Mutations in a minibinder against flagellar protein FlgN

The target was flagellar protein FlgN from Planctomycetaceae.

Target sequence: MRTTDGRQRLGALIESFHDLQERLQTLLDAKWAALVGSRLEEADALLPREESLVRQLQAKAAEREDFLRAEKLRGSRGESLLDLAREWGEDELISLAEEARRQAGELQQFSWRMWILTQRGIRHLDLVVDAVARGGLQAPTYDGPAGSGNVVRTQSALLDVSL

Starting minibinder sequence: MSYEEAKSVASIYVFLLIYLAHQYWLLAFFFKFFYDDDDDEEEKEKLLKMLRKMKEEILKAAKEIKEEDDDGDDEVDEILEFLREA

Backbone model:
């Protein structure tokens, strides 16, 4: 059995996820641009915003779980917000939930690309550190004349990560 | 490497590690939205294995940073707590 209050809560949940996901997409776009451009200070400035959105998604997911549990106790068979929208025949909410699901998929794919980019950044940093140790440039391990840093980190230590 | 250079490099590693933790969390979070409605068990298991490997890589990197720095790095500890809750 559905109620007018339950219908309004379902709509509010779907709209909230859509809003949070749009805000997250905008933030991840900015983060990507900053990382690709090697503008690490800009990327660092986005961390508090990203953390805030993550916490809001966690809270909204908990609200979703509570709502789904309550509707299951009232006899609903739906396992997701989209399932409930379909079960209740709410065409407008079905469309919005389908869009929210599509956007979640895009965010998942984008997060995969972000992971790969960040991993490449780590590998690049490792190579720079190794080059400093091997090349003997302003090697941080200089305690005296320039020859002392040229053998430090062998390629084999970094190679263990790459093989 | 001078102290300032080593500190700068370490800060960049911690920064990138925080980003890896955030990306892992987002992937794991959105995975649930897909597999509530998807019954492809083979693809689901492949993604779960991939997520597990990502978490292990972050934990390993965090522990390595902590072992090199005898100071308690509060940011590294927060990453470890974040991953336990995810």

All structures and binding outcomes described here were computed, not measured.

When the starting binder, the first template, acquired Gln23Asn, the complex was predicted to be about as stable as before. On the binder's first helix, Gln23 had hydrogen-bonded to target Glu50. The shorter amide bonded instead to target Lys31 and the Met114 backbone, still lying against Met114 and Trp115, in an apparently even exchange.

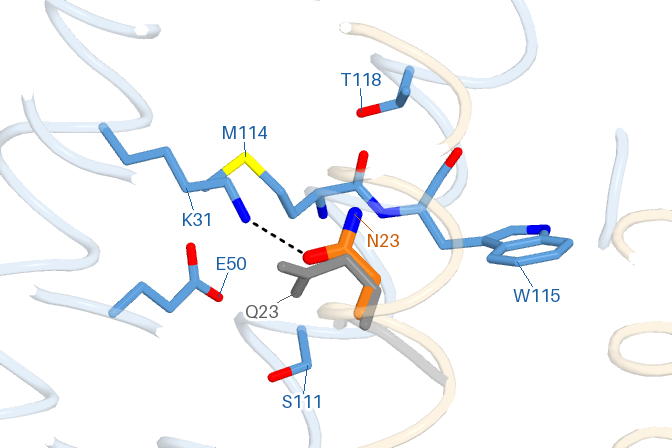
Gln23Asn near target Lys31, Glu50, Met114 and Trp115, with the old side chain gray, the new one orange and target residues blue. Throughout, dashed lines are the polar contacts of just the one model drawn; a bond that most other predictions lack is treated as absent in the text.

Against the target, Leu20Met made for an essentially unchanged binder in the prediction. Methionine kept leucine's contacts with target Trp115, Thr118 and Ile122 and lost Gln119. This largely nonpolar patch seemed to accept either hydrophobic side chain.

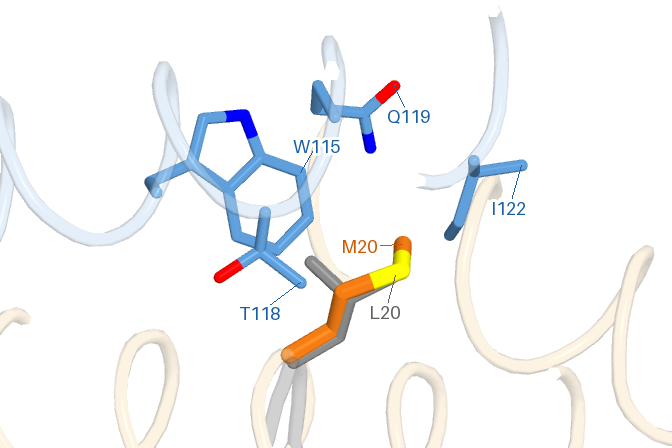
Leu20Met beside target Trp115, Thr118, Gln119 and Ile122.

The model estimated that Tyr13Phe+Phe34Leu did not appreciably change binding. Phe13 gave up the hydrogen bond to target Asp126 but stayed against Leu125 and Asp126 and reached Val129. Leu34, at the far end of the same helix, covered target Ala104, Gly105 and Gln108 as phenylalanine had. Preserved packing may have mattered more than the hydroxyl.

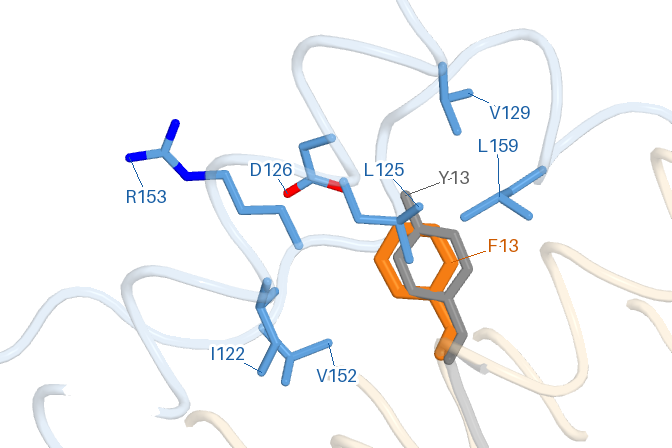
Tyr13Phe near target Leu125, Asp126 and Val129.

The predicted effect of Tyr19His was to strengthen binding. Tyrosine had rested on target Lys31, Leu35, Ala43 and Leu47, hydrogen-bonding to the Ala43 backbone. Histidine lost that bond and the Leu35 contact but hydrogen-bonded to Lys31 and Asp44. A compact ring able to donate and accept hydrogen bonds plausibly suited these charged neighbors. This design became the template.

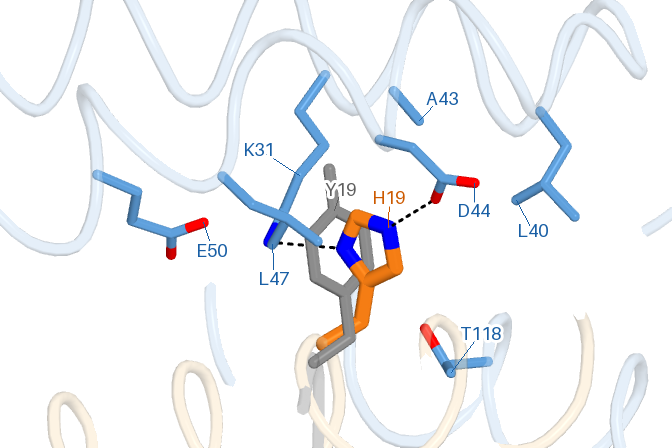
Tyr19His among target Lys31, Ala43, Asp44 and Leu47.

Relative to the new template, the Phe15Lys+Leu20Met design was expected to bind more weakly. Phe15 had lain against target Asp44 and Leu47; lysine formed a salt bridge with Asp44 and touched Leu40 but left Leu47. Met20 again lost target Gln119. Since Leu20Met alone had been neutral, the likelier cause was trading an aromatic ring for a charge beside the target's leucines.

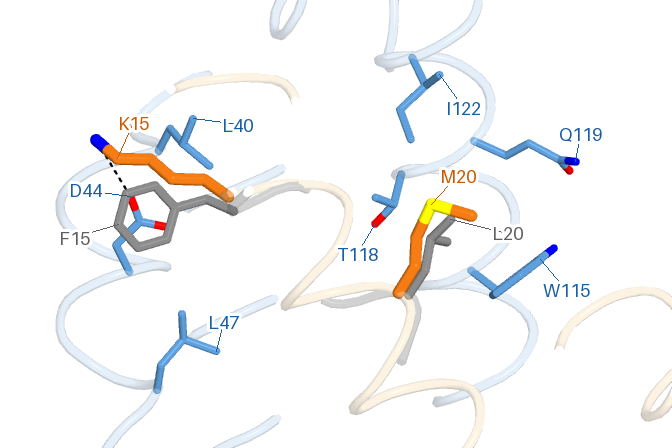
Phe15Lys+Leu20Met with target Leu40, Asp44, Leu47, Trp115 and Ile122.

Tyr13Asn was computed to be detrimental. Tyrosine had covered target Leu125 and hydrogen-bonded to Asp126, whereas asparagine only grazed Thr154 and Gln155. The binder shifted, parting its Phe15 from target Leu47 and its Glu57 from target Gln119. The ring may have helped to seat this template.

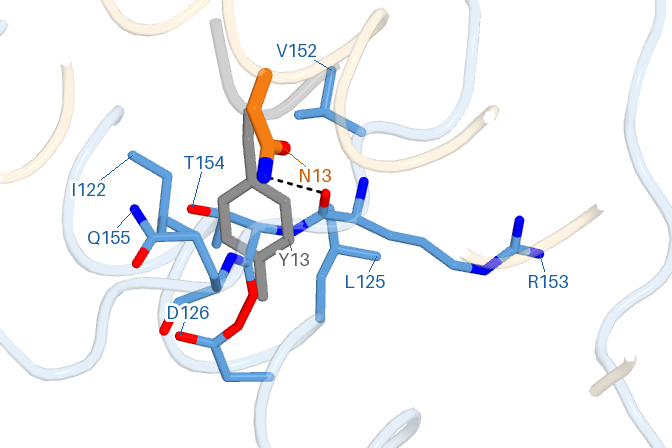
Tyr13Asn near target Leu125, Asp126, Thr154 and Gln155.

With Leu20Met+His22Leu+Glu68Lys, the complex was predicted to be less stable. His22 had hydrogen-bonded to target Glu50 and touched Leu47 and Glu51; leucine merely rested on Glu50. Binder His19 also lost its bond to target Asp44, Met20 lost target Gln119, and position 68, on the second helix, made no lasting contact. Placing a nonpolar group against a carboxylate was a plausible cause, though it was not tested alone.

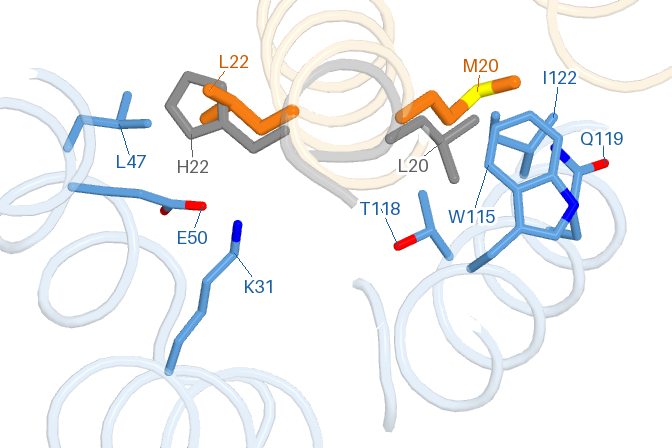
Leu20Met+His22Leu with target Leu47, Glu50, Trp115 and Ile122.

Phe34Trp made for a binder predicted to be about equal to the template. The larger ring left target Gly105 and Gln108, kept Ala104, reached Phe17, Ala100 and Arg101, and hydrogen-bonded to Gln21. The new contacts apparently only balanced those given up, and the mutation was not retained.

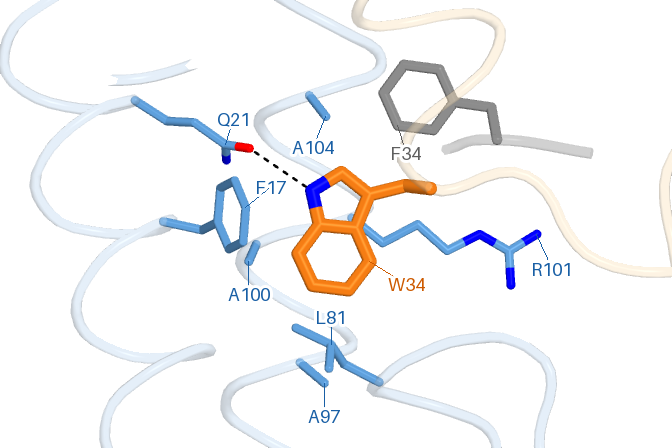
Phe34Trp among target Phe17, Gln21, Ala100, Arg101 and Ala104.

The model estimated that Met50Arg+Gly72Phe boosted binding. On the binder's second helix, Arg50 lay against target Trp112 as methionine had, while loop position 72 had no persistent target contact before or after. Arginine can form a cation–π interaction with tryptophan, but the contacts did not clearly explain the gain. Both mutations entered the template.

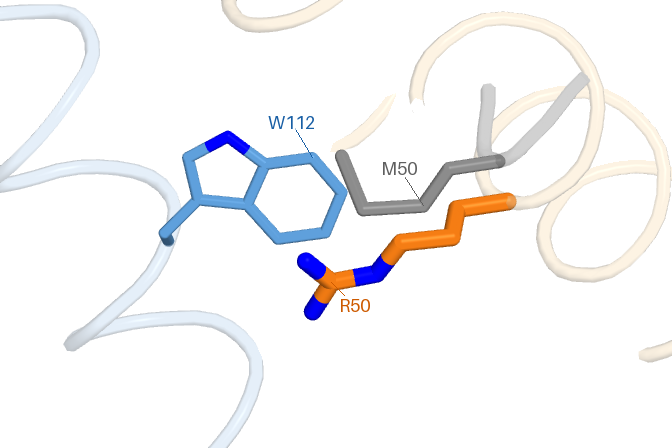
Met50Arg beside target Trp112.

What Gln23Ala+Phe33Val+Phe34Trp did to predicted binding was strengthen it. Position 23 exchanged target Met114 for Trp115. Val33 moved from target Ala61 and Arg64 toward Phe17, with its backbone hydrogen-bonded to Arg64. Trp34 extended beyond target Arg101 and Ala104 to Phe17, Ala97 and Ala100, hydrogen-bonding to Gln21 and, through its backbone, to Arg101. Binder His19 lost its bond to target Asp44. The smaller side chains may have let the helix and its tryptophan settle better, but no single mutation could be credited. All three were carried forward.

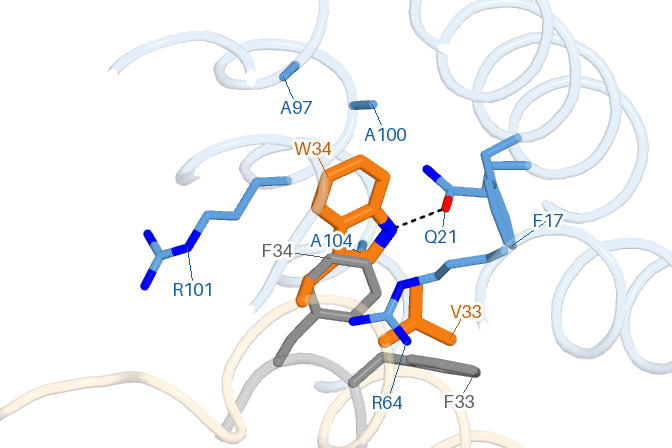
Phe33Val+Phe34Trp near target Phe17, Gln21, Arg64, Ala100 and Arg101.

Compared with this template, the Leu27Ala design was predicted to bind more weakly. Alanine kept the backbone hydrogen bond to target Gln108 and the contact with Trp112, but neither it nor binder Tyr35 lay against Gln108 any longer. Leucine probably supplied useful bulk in this setting.

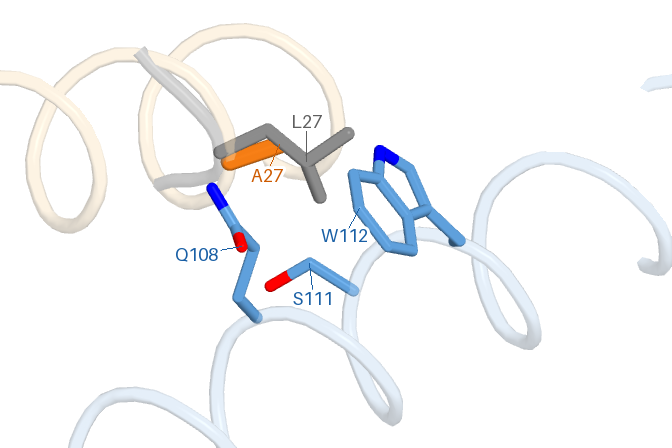
Leu27Ala beside target Gln108, Ser111 and Trp112.

For His22Lys+Phe29Tyr+Tyr35Gly, the computed verdict was strongly detrimental. Lys22 replaced the hydrogen bond to target Glu50 with a salt bridge, and Tyr29 gained a hydrogen bond to target Gln21 while leaving Ala61. Gly35 lost tyrosine's packing against target Arg101, Gly105 and Gln108 and its hydrogen bonding to the target backbone. Binder Ile18 and His19 also left target Leu47. Replacing a well-seated ring with glycine, which also destabilizes helices, was the most evident suspect, although the mutations were not separated.

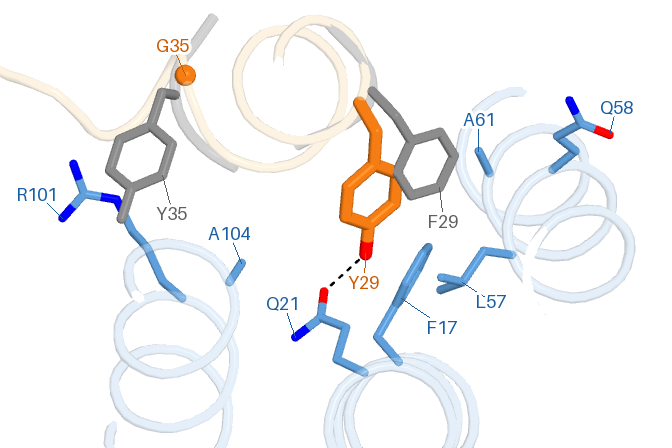
Phe29Tyr+Tyr35Gly with target Phe17, Gln21, Leu57, Ala61 and Arg101.

Once the template acquired Tyr13Ser+His19Asp+Leu27Ala, the modeled complex was about as stable as before. Ser13 lost target Asp126 and scarcely reached Leu125, and Ala27 again lost its packing against target Gln108. Asp19 turned the hydrogen bond with target Lys31 into a salt bridge and exchanged Leu47 for Thr118. That charge pair, with new contacts from binder Ile12 and Phe15 to target Leu40 and Leu47, respectively, may have offset the losses. The large side chains at 13 and 27 thus seemed dispensable in some combinations.

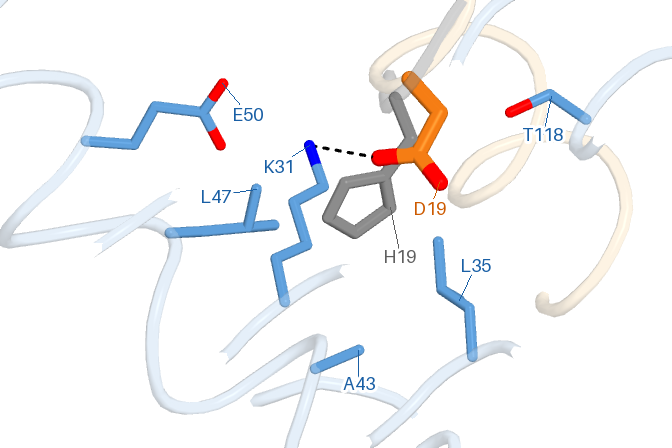
His19Asp near target Lys31, Leu47 and Thr118.

Against the target, Ser2Thr+Leu20Met+Leu27Ala made for a worse binder in the model. Position 2, at the binder's amino terminus, stayed clear of the target, and Met20 kept all of leucine's partners. The packing of binder positions 27 and 35 against target Gln108 was lost, as with Leu27Ala alone, which probably accounted for the decline.

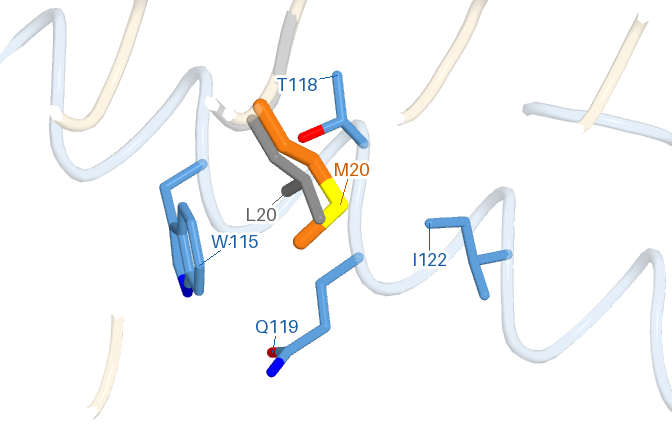
Leu20Met against target Trp115, Thr118, Gln119 and Ile122.

The model estimated that Glu68Lys left binding about the same. Neither side chain contacted the target consistently, so the charge reversal presumably had little to act on.

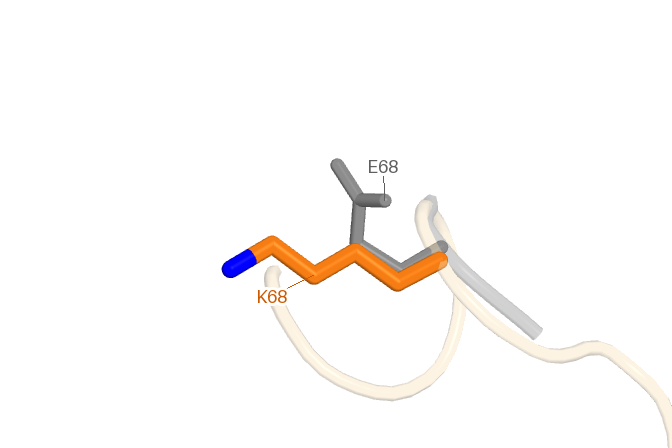
Glu68Lys, with no target residue close enough to be drawn.

The expected effect of Leu20Met+Glu68Lys was to leave binding much as it was. Met20 held target Trp115 and Thr118 but lost Gln119 and Ile122, the latter now touched by binder Tyr13. Lys68 remained out of contact. The result agreed with the neutrality of each mutation alone.

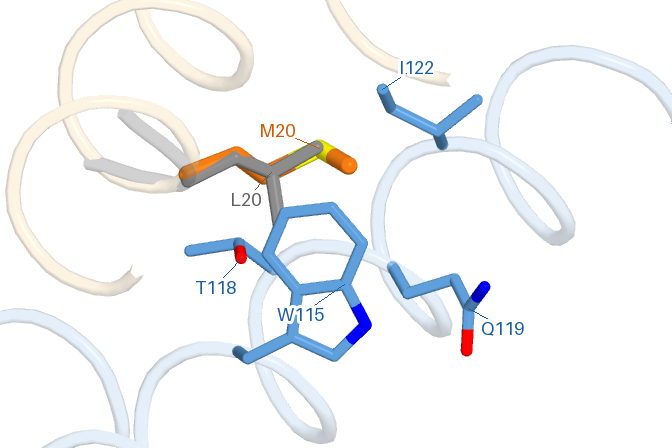
Leu20Met near target Trp115, Thr118, Gln119 and Ile122.

The Leu16Met+Ile18Met+Leu26Phe design and the template were predicted to bind about equally. Met16 added target Gly121 to Thr118 and Ile122, Met18 stayed on target Leu47, and Phe26 added target Glu50 and Val54 to Leu24 and Leu28. These first-helix sites appeared to tolerate other hydrophobic side chains without profiting from the extra reach.

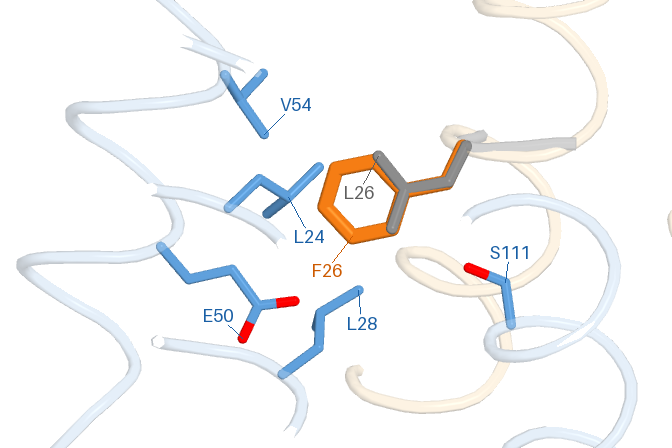
Leu26Phe among target Leu24, Leu28, Glu50 and Val54.

The best design overall carried Tyr19His+Gln23Ala+Phe33Val+Phe34Trp+Met50Arg+Gly72Phe. It was predicted to bind far better than the starting binder, and its interface was modeled with confidence.

Final sequence: MSYEEAKSVASIYVFLLIHLAHAYWLLAFFFKVWYDDDDDEEEKEKLLKRLRKMKEEILKAAKEIKEEDDDFDDEVDEILEFLREA

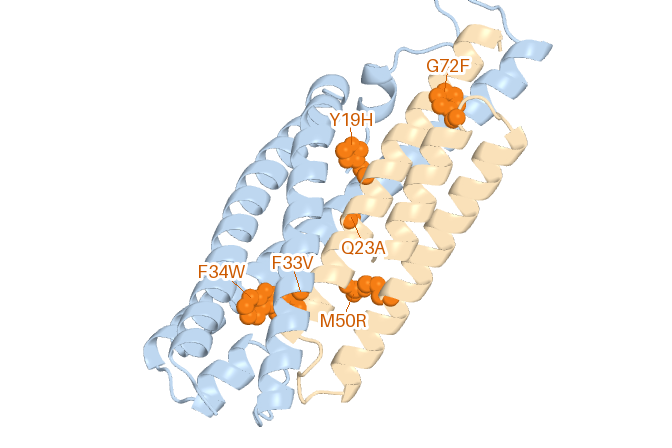
The whole final complex, with the target pale blue, the binder pale orange and side chains that differ from the start as orange spheres.

The predictions favored a long binder helix with a mostly hydrophobic face. Toward its start, they favored aromatic rings at 13, against target Leu125, and at 15, among the target's leucines near Asp44, with leucine or methionine at 16 and 20 against target Thr118 and Ile122. In the middle, they favored polar partners for the target's charges: histidine, or possibly aspartate, at 19 for Lys31, and histidine at 22 for Glu50. Farther along, the preferred design used Leu27 and Tyr35 to cover target Gln108, Phe29 and Phe30 to cover target Leu57 and Leu24, respectively, and Trp34 near target Phe17 and Gln21 together with the small Ala23 and Val33. Its second helix met target Trp112 and Trp115 through Arg50, Met54 and Ile58, with Arg50 adopted alongside Phe72.

The predictions argued against uncompensated loss of bulk at binder positions 13 and 27 and, less certainly because other mutations accompanied them, against lysine at 15, leucine or lysine at 22, tyrosine at 29 and glycine at 35. An added salt bridge or a wider set of contacts did not in itself ensure better predicted binding.